# Reshaping a minibinder's interface with RuvC

The binder covered a patch of helices and adjoining loops on the crossover junction endodeoxyribonuclease RuvC from Candidatus Liptonbacteria. This surface mixed nonpolar side chains with charged residues and exposed backbone. All structures and binding effects described here were predicted by computer, and none was measured in a laboratory.

Target sequence: MTYKTFITTPRKTAPVILGIDPGTSRVGYGLIRGSGTPTLIDCGLLRVRSSPSSSLHHLHEIAQELERLIRKHRPAMVAVEKLYVAKNSKAALAIAQARGVILLAAERHGIPLAEYAPSSVKKAVTGYGAADKKGVARMVKSILHVPKIEGPDDVTDALAVAITAAGEYRFHR

Starting binder, 72 residues: MESYELMPGFRPDDPGSFRIQPLRFEYIEGVASGEIDQSGTREDAKELVKSPEYKAAKRLFLRLYREFKRRQ

Computed backbone of the complex, before any changes:
């Protein structure tokens, strides 16, 4: 026997990666199946109707939507961009609160969470840390083999961070 | 100089890395040549493509790819 005996089975159900991009009012999500060639499962905006100015209700809606996605898709990992706060603003505070909800949801479900610097996401997706949003979107579509991604930049950004995590994810055997 | 710095997330034991990395090279080179419109970043891409580090990364990729194909 010249081989190690590997369990080759993990590729039958490749892991699901959930990327999340919390904006000031919109929260983008991207679900991909990573198997060496990641494929798109679903993407869009969390169904959040409340204003960020109603922060308790707004955060509750984010939590409910995350719970729905996690229960439905059972992701093996949640990925988000790191938040760098240069100064306190209403936007930065709103994003930090939404990120807290995302972190808690992952922890409550025992799902590993990974955080990536914005330039690291651009570099992982395009090979080029100074890529613009059009470059990132182009590469996300190429990597996922899709002609189009519906929705605002938040959706593309969520998929970009999911792709970044998929590249680093170690598949269990 | 053999470095994975210009191939972030590349893993020689992951078939997906061998599919995705050429897409990255093609993107960067397309920006540098002007085939891909990405204003404000073209000069950085031109410098990157000319750099010894980038050329070394492409040579490393090709070597690893040939080794990967042999194992198939």
């Amino acid at each position: 026997m010249t081989y190690k005996t590997f369990i080759t089975t993990p590729r039958k159900t490749a892991p699901v990666i959930l990327g999340i991009d919390p904006g000031t009012s919109r929260v983008g999500y991207g679900l991909i199946r990573g198997s060496g060639t990641p494929t798109l499962i679903d993407c869009g905006l969390l169904r959040v109707r409340s204003s960020p100015s109603s922060s308790l209700h707004h955060l509750h809606e984010i939590a409910q939507e995350l719970e729905r996605l996690i229960r439905k898709h059972r992701p093996a990992m949640v990925a988000v961009e790191k938040l760098y706060v240069a100064k306190n603003s209403k936007a930065a505070l709103a994003i930090a609160q939404a990120r807290g909800v995302i972190l808690l949801a992952a922890e409550r479900h025992g799902i590993p969470l990974a955080e990536y610097a914005p330039s690291s996401v651009k570099k992982a997706v395009t090979g080029y840390g100074a890529a613009d949003k059009k470059g990132v979107a182009r590469m996300v579509k190429s990597i996922l083999h899709v002609p189009k991604i519906e929705g605002p930049d938040d959706v593309t950004d969520a998929l970009a961070v999911a792709i970044t995590a998929a590249g680093e994810y170690r598949f269990h055997r | 100089m053999e470095s994975y710095e210009l191939m972030p997330g590349f893993r020689p034991d992951d078939p997906g890395s061998f599919r995705i990395q050429p897409l990255r090279f093609e993107y960067i080179e397309g920006v540098a040549s002007g085939e891909i419109d990405q204003s404000g970043t073209r000069e950085d891409a031109k410098e990157l493509v000319k750099s010894p580090e980038y050329k070394a990364a492409k040579r490393l990729f090709l070597r690893l790819y040939r080794e990967f194909k042999r194992r198939q």

Each step made substitutions in the baseline, the best design up to that point. Substituted residues always belong to the binder.

## The first helix and its flanking loops

The first step, Arg11→Met/Arg19→Glu/Leu23→Tyr, was predicted to bind far worse than the starting baseline. The binder's loop residue Arg11 had hydrogen-bonded to the backbone of target Gly167 and Tyr169. On the first helix, Arg19 had bonded to target His145 and the Ile143 backbone, while Leu23 rested against target Met139, Ser142 and Ile143. The variant could not be placed reliably, so the cause remained open.

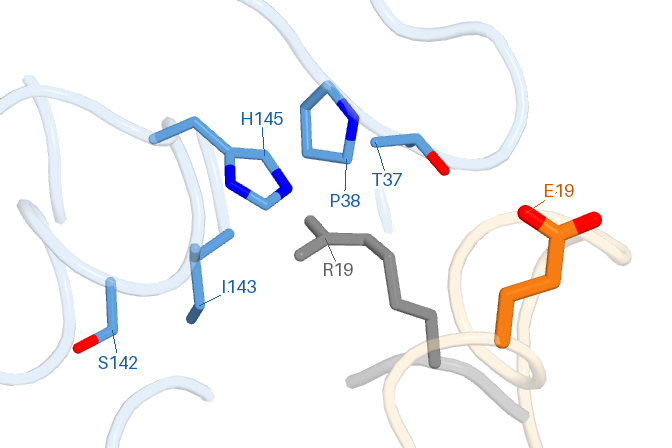
Arg19→Glu overlaid on the earlier pose, with the old side chain gray, the new one orange, and target residues including Ile143 and His145 blue. Throughout, dashed lines are the polar contacts of just the one model drawn; the description keeps to bonds found in a majority of the models.

Arg19→Lys/Ile28→Thr/Gln38→Asn, set against the baseline, came out far weaker in predicted binding. Ile28 on the first helix had touched target Gly127 and Tyr128, and Gln38 in the following loop had touched target Ala131 and Asp132. Smaller side chains may have fallen short of their partners, but no dependable pose emerged to show this.

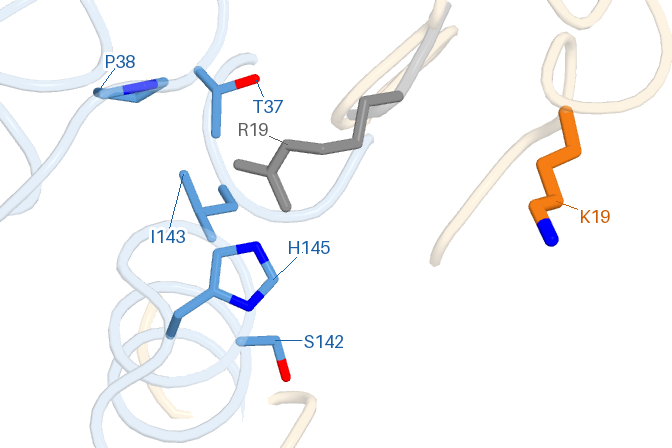
Arg19→Lys overlaid on the earlier pose, near target Ser142, Ile143 and His145.

## The second helix at target Tyr128

Thr41→Val/Ala45→Leu/Ala56→Glu seemed to leave predicted affinity intact, and the baseline stayed. On the second helix, positions 41 and 45 lost backbone hydrogen bonds to target Tyr128, although both new side chains lay against it. Nonpolar contact may have offset the loss. Position 56, on the third helix, had no lasting target contact before or after.

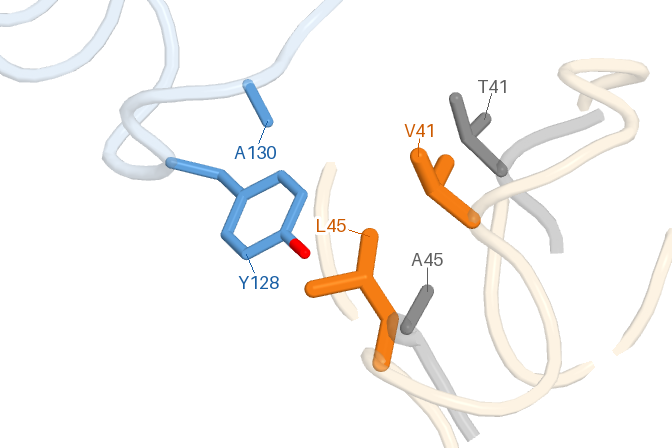
Thr41→Val/Ala45→Leu beside target Tyr128 and Ala130.

## The opening loop and the face of the first helix

The binder carrying Ile20→Ala/Leu23→Phe fell far below the baseline in modelled binding. Ile20 on the first helix had nestled against target Pro38 and Ile143, whereas alanine only grazed target Gly36. Phe23 kept target Ser142 but lost Met139 and Ile143. The larger ring apparently could not make up for the smaller neighbor on this nonpolar patch.

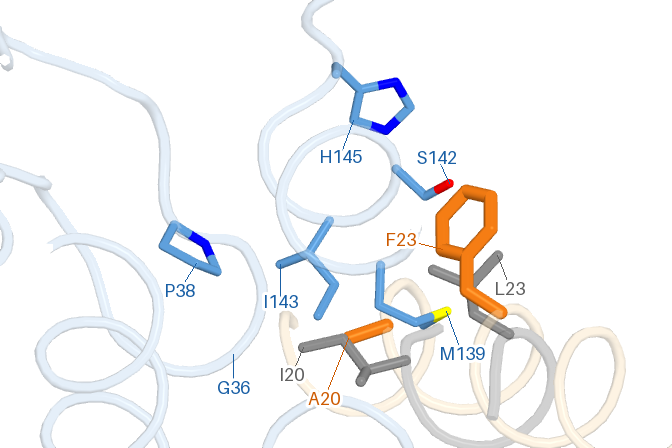
Ile20→Ala/Leu23→Phe with target Pro38, Met139, Ser142 and Ile143.

For Arg11→Pro/Pro15→Ile, the prediction was much poorer binding. Proline has no donor to replace Arg11's hydrogen bonds to the target backbone, and Pro15 on the first helix had made no steady contact. Moving a proline could also have reshaped the binder, but the pose was too uncertain to tell.

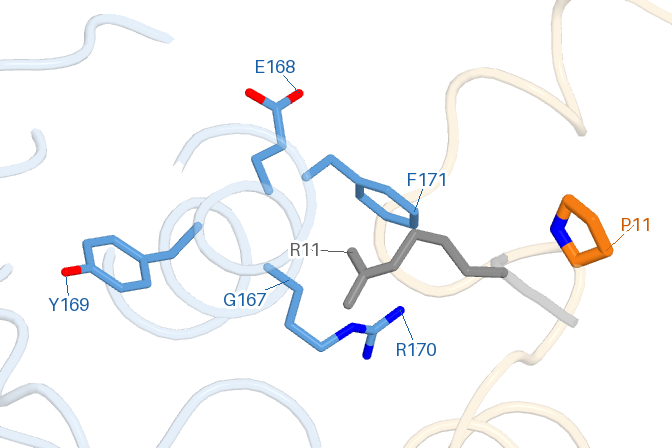
Arg11→Pro near target Gly167, Tyr169 and Arg170.

Compared with the baseline, Tyr4→Phe/Arg24→Lys/Thr41→Ser was stronger in predicted binding and was carried forward. On the first helix, Lys24 preserved arginine's hydrogen bond to the target Ala124 backbone and its contacts with target Thr126 and Gly127, while adding Val125 and Met139. Ser41 only brushed target Tyr128, and loop position 4 stayed out of steady contact. The slimmer lysine plausibly fitted better, although its contribution was not isolated.

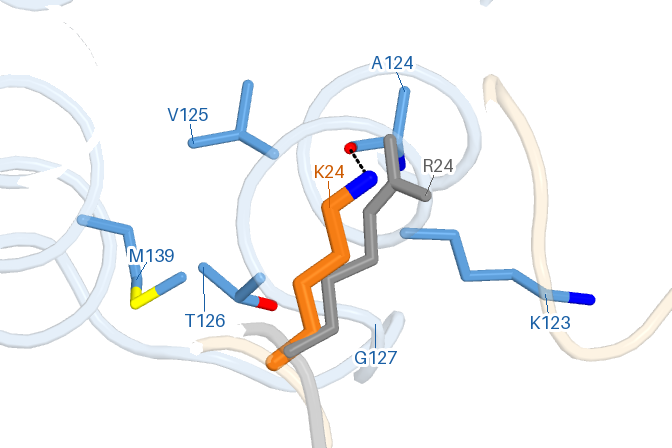
Arg24→Lys among target Ala124, Val125, Thr126 and Met139.

Gly16→Glu/Tyr27→Trp appeared to cut predicted affinity sharply. Tyr27 on the first helix had lain against target Thr126, Tyr128, Ala131, Gly135, Arg138 and Met139, and tryptophan kept all but Met139. Earlier in that helix, position 16 exchanged a backbone hydrogen bond to target Thr37 for a bond to target His145. Added bulk at either site may have disturbed the fit.

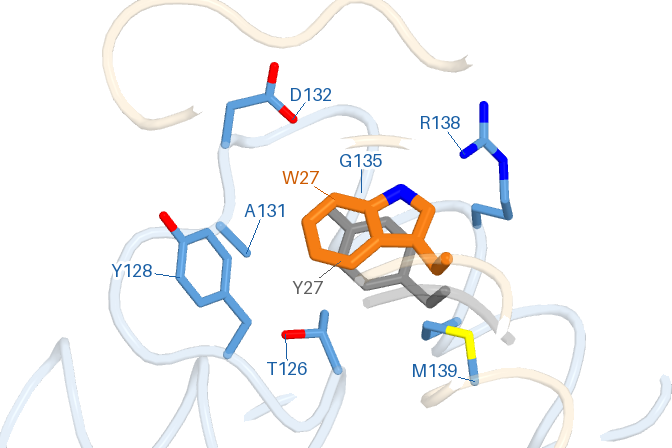
Tyr27→Trp with target Tyr128, Arg138 and Met139.

With Leu23→Tyr/Tyr27→His/Ile36→Gln, the binder was computed to underperform the baseline by a wide margin. Leu23 had touched target Ser142, and both Tyr27 and the loop residue Ile36 had leaned on target Arg138. Histidine and glutamine offer less nonpolar surface, a possible explanation that could not be checked without a trustworthy pose.

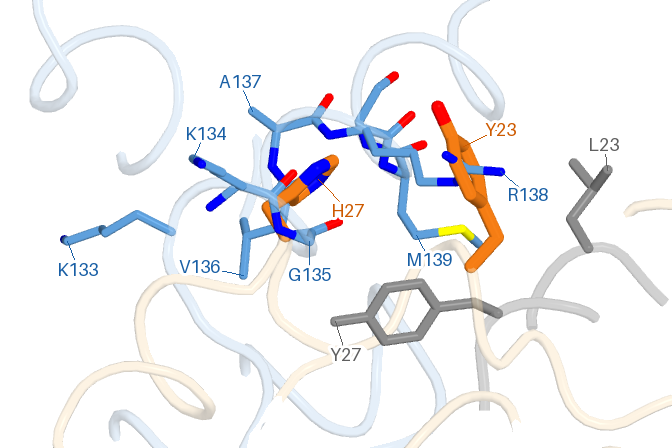
Leu23→Tyr/Tyr27→His overlaid on the earlier pose, near target Gly135, Arg138 and Met139.

The Pro22→Phe/Tyr27→Phe variant was predicted to bind better and became the baseline. Phe27 kept tyrosine's partners except target Ala131, so the hydroxyl appeared dispensable. The pose shifted, bringing binder Leu23 back against target Ile143 and binder Ile28 back against target Tyr128. Position 22 made no steady contact, but removing proline from the first helix may have helped it settle. Either substitution could have been responsible.

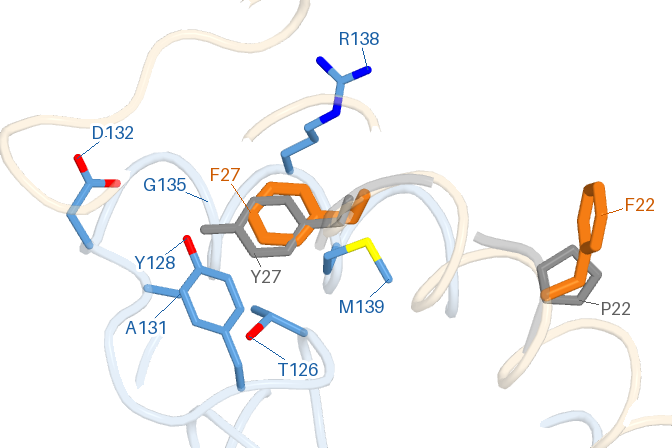
Pro22→Phe/Tyr27→Phe with target Thr126, Tyr128, Arg138 and Met139.

## The connecting loop at target Asp132

Phe22→Met/Gln38→Asp, measured by prediction against the baseline, was stronger and replaced it. Gln38 had hydrogen-bonded to target Asp132. Asp38 bonded to target Tyr128 and the backbone of Asp132 and Gly135, while binder Asp37 gained a salt bridge to target Lys134. A short carboxylate accepts hydrogen bonds well from exposed backbone amides, which may have anchored the loop. Met22 had no steady contact, though an indirect effect remained possible.

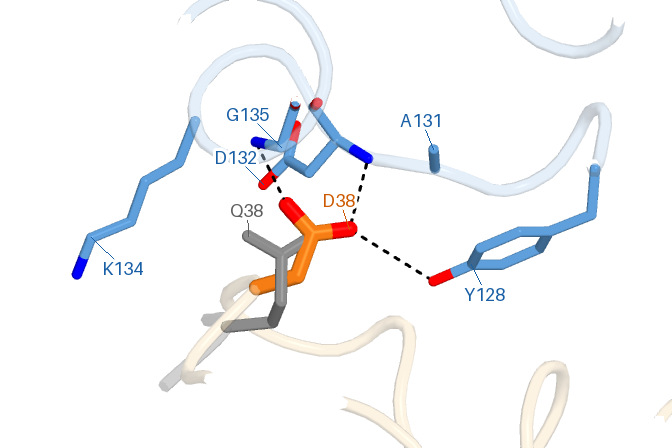
Gln38→Asp beside target Tyr128, Asp132, Lys134 and Gly135.

## The center and rim of the interface

Arg19→Tyr/Asp44→Glu seemed to diminish predicted affinity. Arg19 had hydrogen-bonded to target His145 and the backbone of Ser142 and Ile143, whereas tyrosine simply lay against target Tyr3, Ile7 and His145. Position 44 on the second helix touched target Ala130 either way. The new packing probably did not repay the lost bonds.

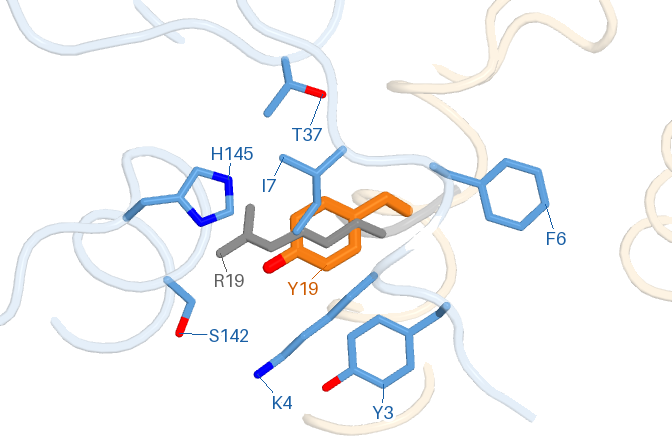
Arg19→Tyr with target Tyr3, Ile7 and His145.

The binder bearing Phe27→Ile/Glu67→Gln trailed the baseline by far in computed binding. Of the ring's broad set of partners, isoleucine retained only target Met139. Position 67 on the third helix made no steady contact in either form, so the likelier cause was that a branched side chain could not span the surface covered by a flat ring.

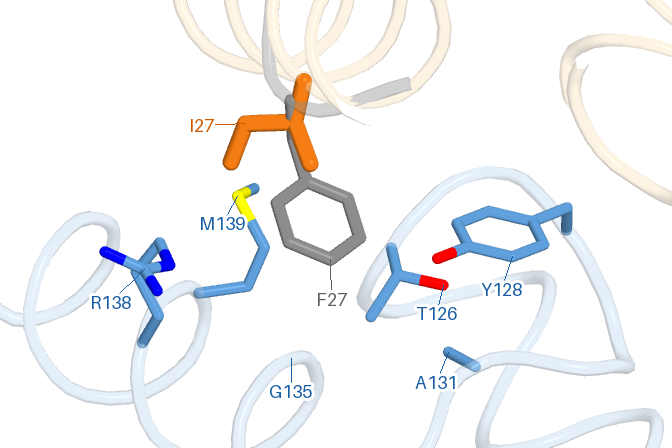
Phe27→Ile with target Thr126, Tyr128 and Met139.

With Asp13→Ser/Lys24→Ser, the prediction was worse binding. Ser24 hydrogen-bonded to the target Thr126 backbone but gave up lysine's bond to target Ala124 and its packing along Val125, Thr126, Gly127 and Met139. Loop position 13 had no lasting contact, suggesting that length at position 24 mattered.

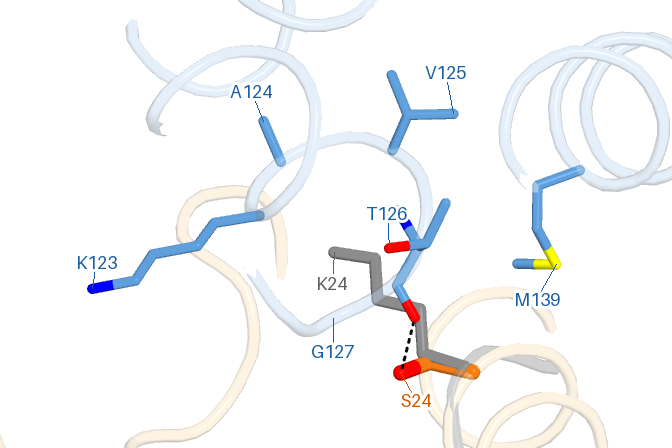
Lys24→Ser near target Ala124, Thr126 and Met139.

Relative to the baseline, Leu6→Gln/Leu23→Gln/Phe27→Asp was far weaker in modelled binding. Gln6 in the opening loop hydrogen-bonded to target Lys123, which leucine had only grazed. Gln23 bonded to target Ser142, and Asp27 formed a salt bridge with target Arg138. However, position 23 no longer covered target Ile143, nor position 27 target Thr126, Tyr128 and Gly135. Polar groups pay a price for leaving water, and their new bonds apparently could not replace the nonpolar packing.

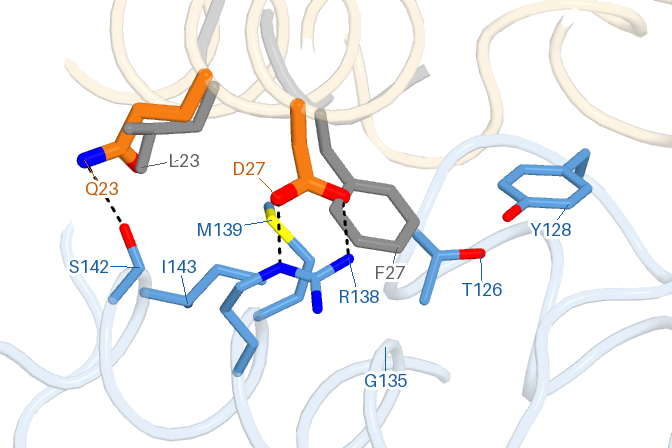
Leu23→Gln/Phe27→Asp with target Arg138, Met139, Ser142 and Ile143.

Asp13→Thr/Arg71→Gln appeared to leave computed affinity about the same, so the baseline was kept. Neither the loop position nor the third-helix position held the target steadily, before or after. Binder Asp38 lost its hydrogen bond to target Tyr128, hinting that this bond was not essential.

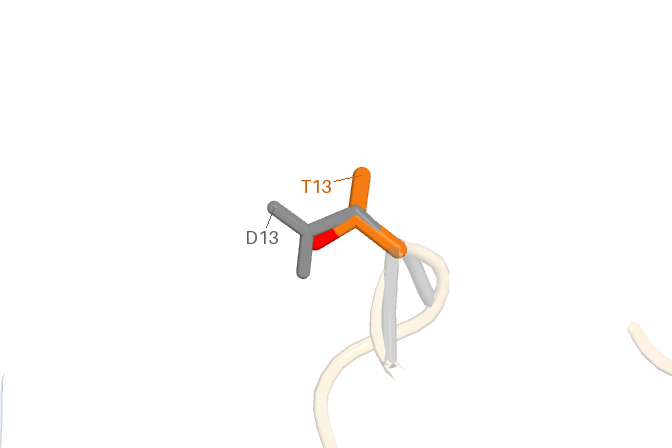
Asp13→Thr, with the old binder overlaid on the new pose and no target residue close enough to draw.

Carrying Arg11→Val/Ile36→Gln/Asp38→Arg, the binder was expected to fall far short of the baseline. Val11 lost a faint contact with target Gly167, and Gln36 replaced packing against target Arg138 with a hydrogen bond. Arg38 lost all of aspartate's hydrogen bonds and merely skimmed target Asp132. A long, positive side chain probably suited this site poorly, near target Lys134 and Arg138.

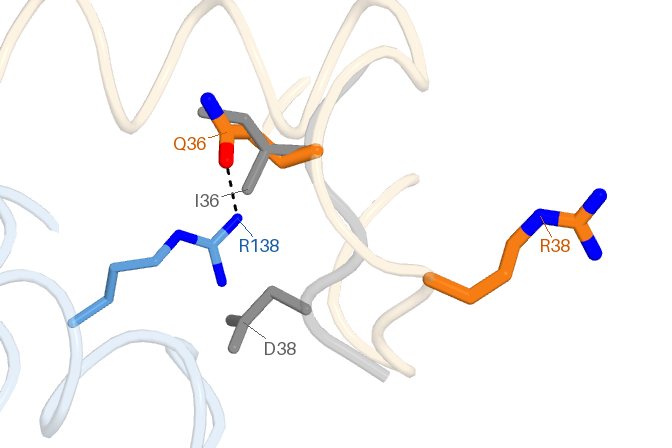
Ile36→Gln/Asp38→Arg near target Arg138, with the old binder overlaid on the new pose.

The Leu6→Met/Gly16→Phe/Phe27→Tyr variant was predicted to bind far worse. Met6 lost a slight contact with target Lys123, and Tyr27 kept phenylalanine's partners. Phe16 pressed against target Gly36 and Thr37, which glycine had scarcely touched, while binder Asp14 and Arg19 lost bonds to the backbone of target Gly36 and Ile143, respectively. Crowding at position 16 was a plausible cause, although the restored hydroxyl may also have contributed.

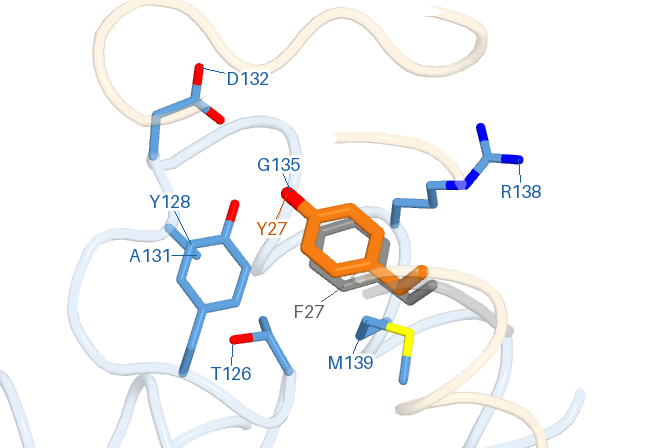
Phe27→Tyr among target Thr126, Tyr128, Gly135, Arg138 and Met139.

## The whole interface

The best design combined Tyr4→Phe/Pro22→Met/Arg24→Lys/Tyr27→Phe/Gln38→Asp/Thr41→Ser. It was predicted to bind far better than the start, with a confidently modelled interface.

Final sequence: MESFELMPGFRPDDPGSFRIQMLKFEFIEGVASGEIDDSGSREDAKELVKSPEYKAAKRLFLRLYREFKRRQ

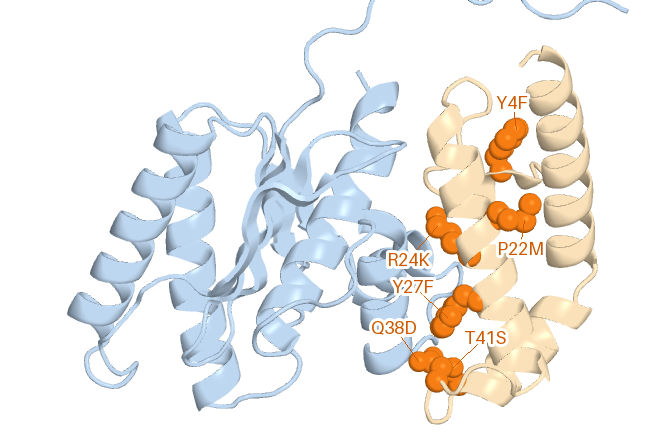
The final complex, with the target pale blue, the binder pale orange, and side chains that differ from the start as orange spheres.

The predictions favored a nonpolar face on the binder's first helix: Ile20 and Leu23 against target Ile143, and a phenylalanine ring at position 27 spanning target Tyr128, Arg138 and Met139. Long hydrogen-bond donors, Arg19 and Lys24, tied that helix to the target backbone. In the connecting loop, they favored Ile36 against target Arg138 and short acidic residues at 37 and 38, facing target Lys134 and the nearby backbone. The binder's second helix covered target Tyr128.

The predictions disfavored variants with bulk at binder position 16, aromatic or polar replacements at 23, a short side chain at 20 or 24, arginine at 38, or replacements for Arg11 or Arg19. At 27, they disfavored those with tryptophan, histidine, isoleucine or aspartate. Because substitutions always came in groups, these preferences remained inferences about the individual positions.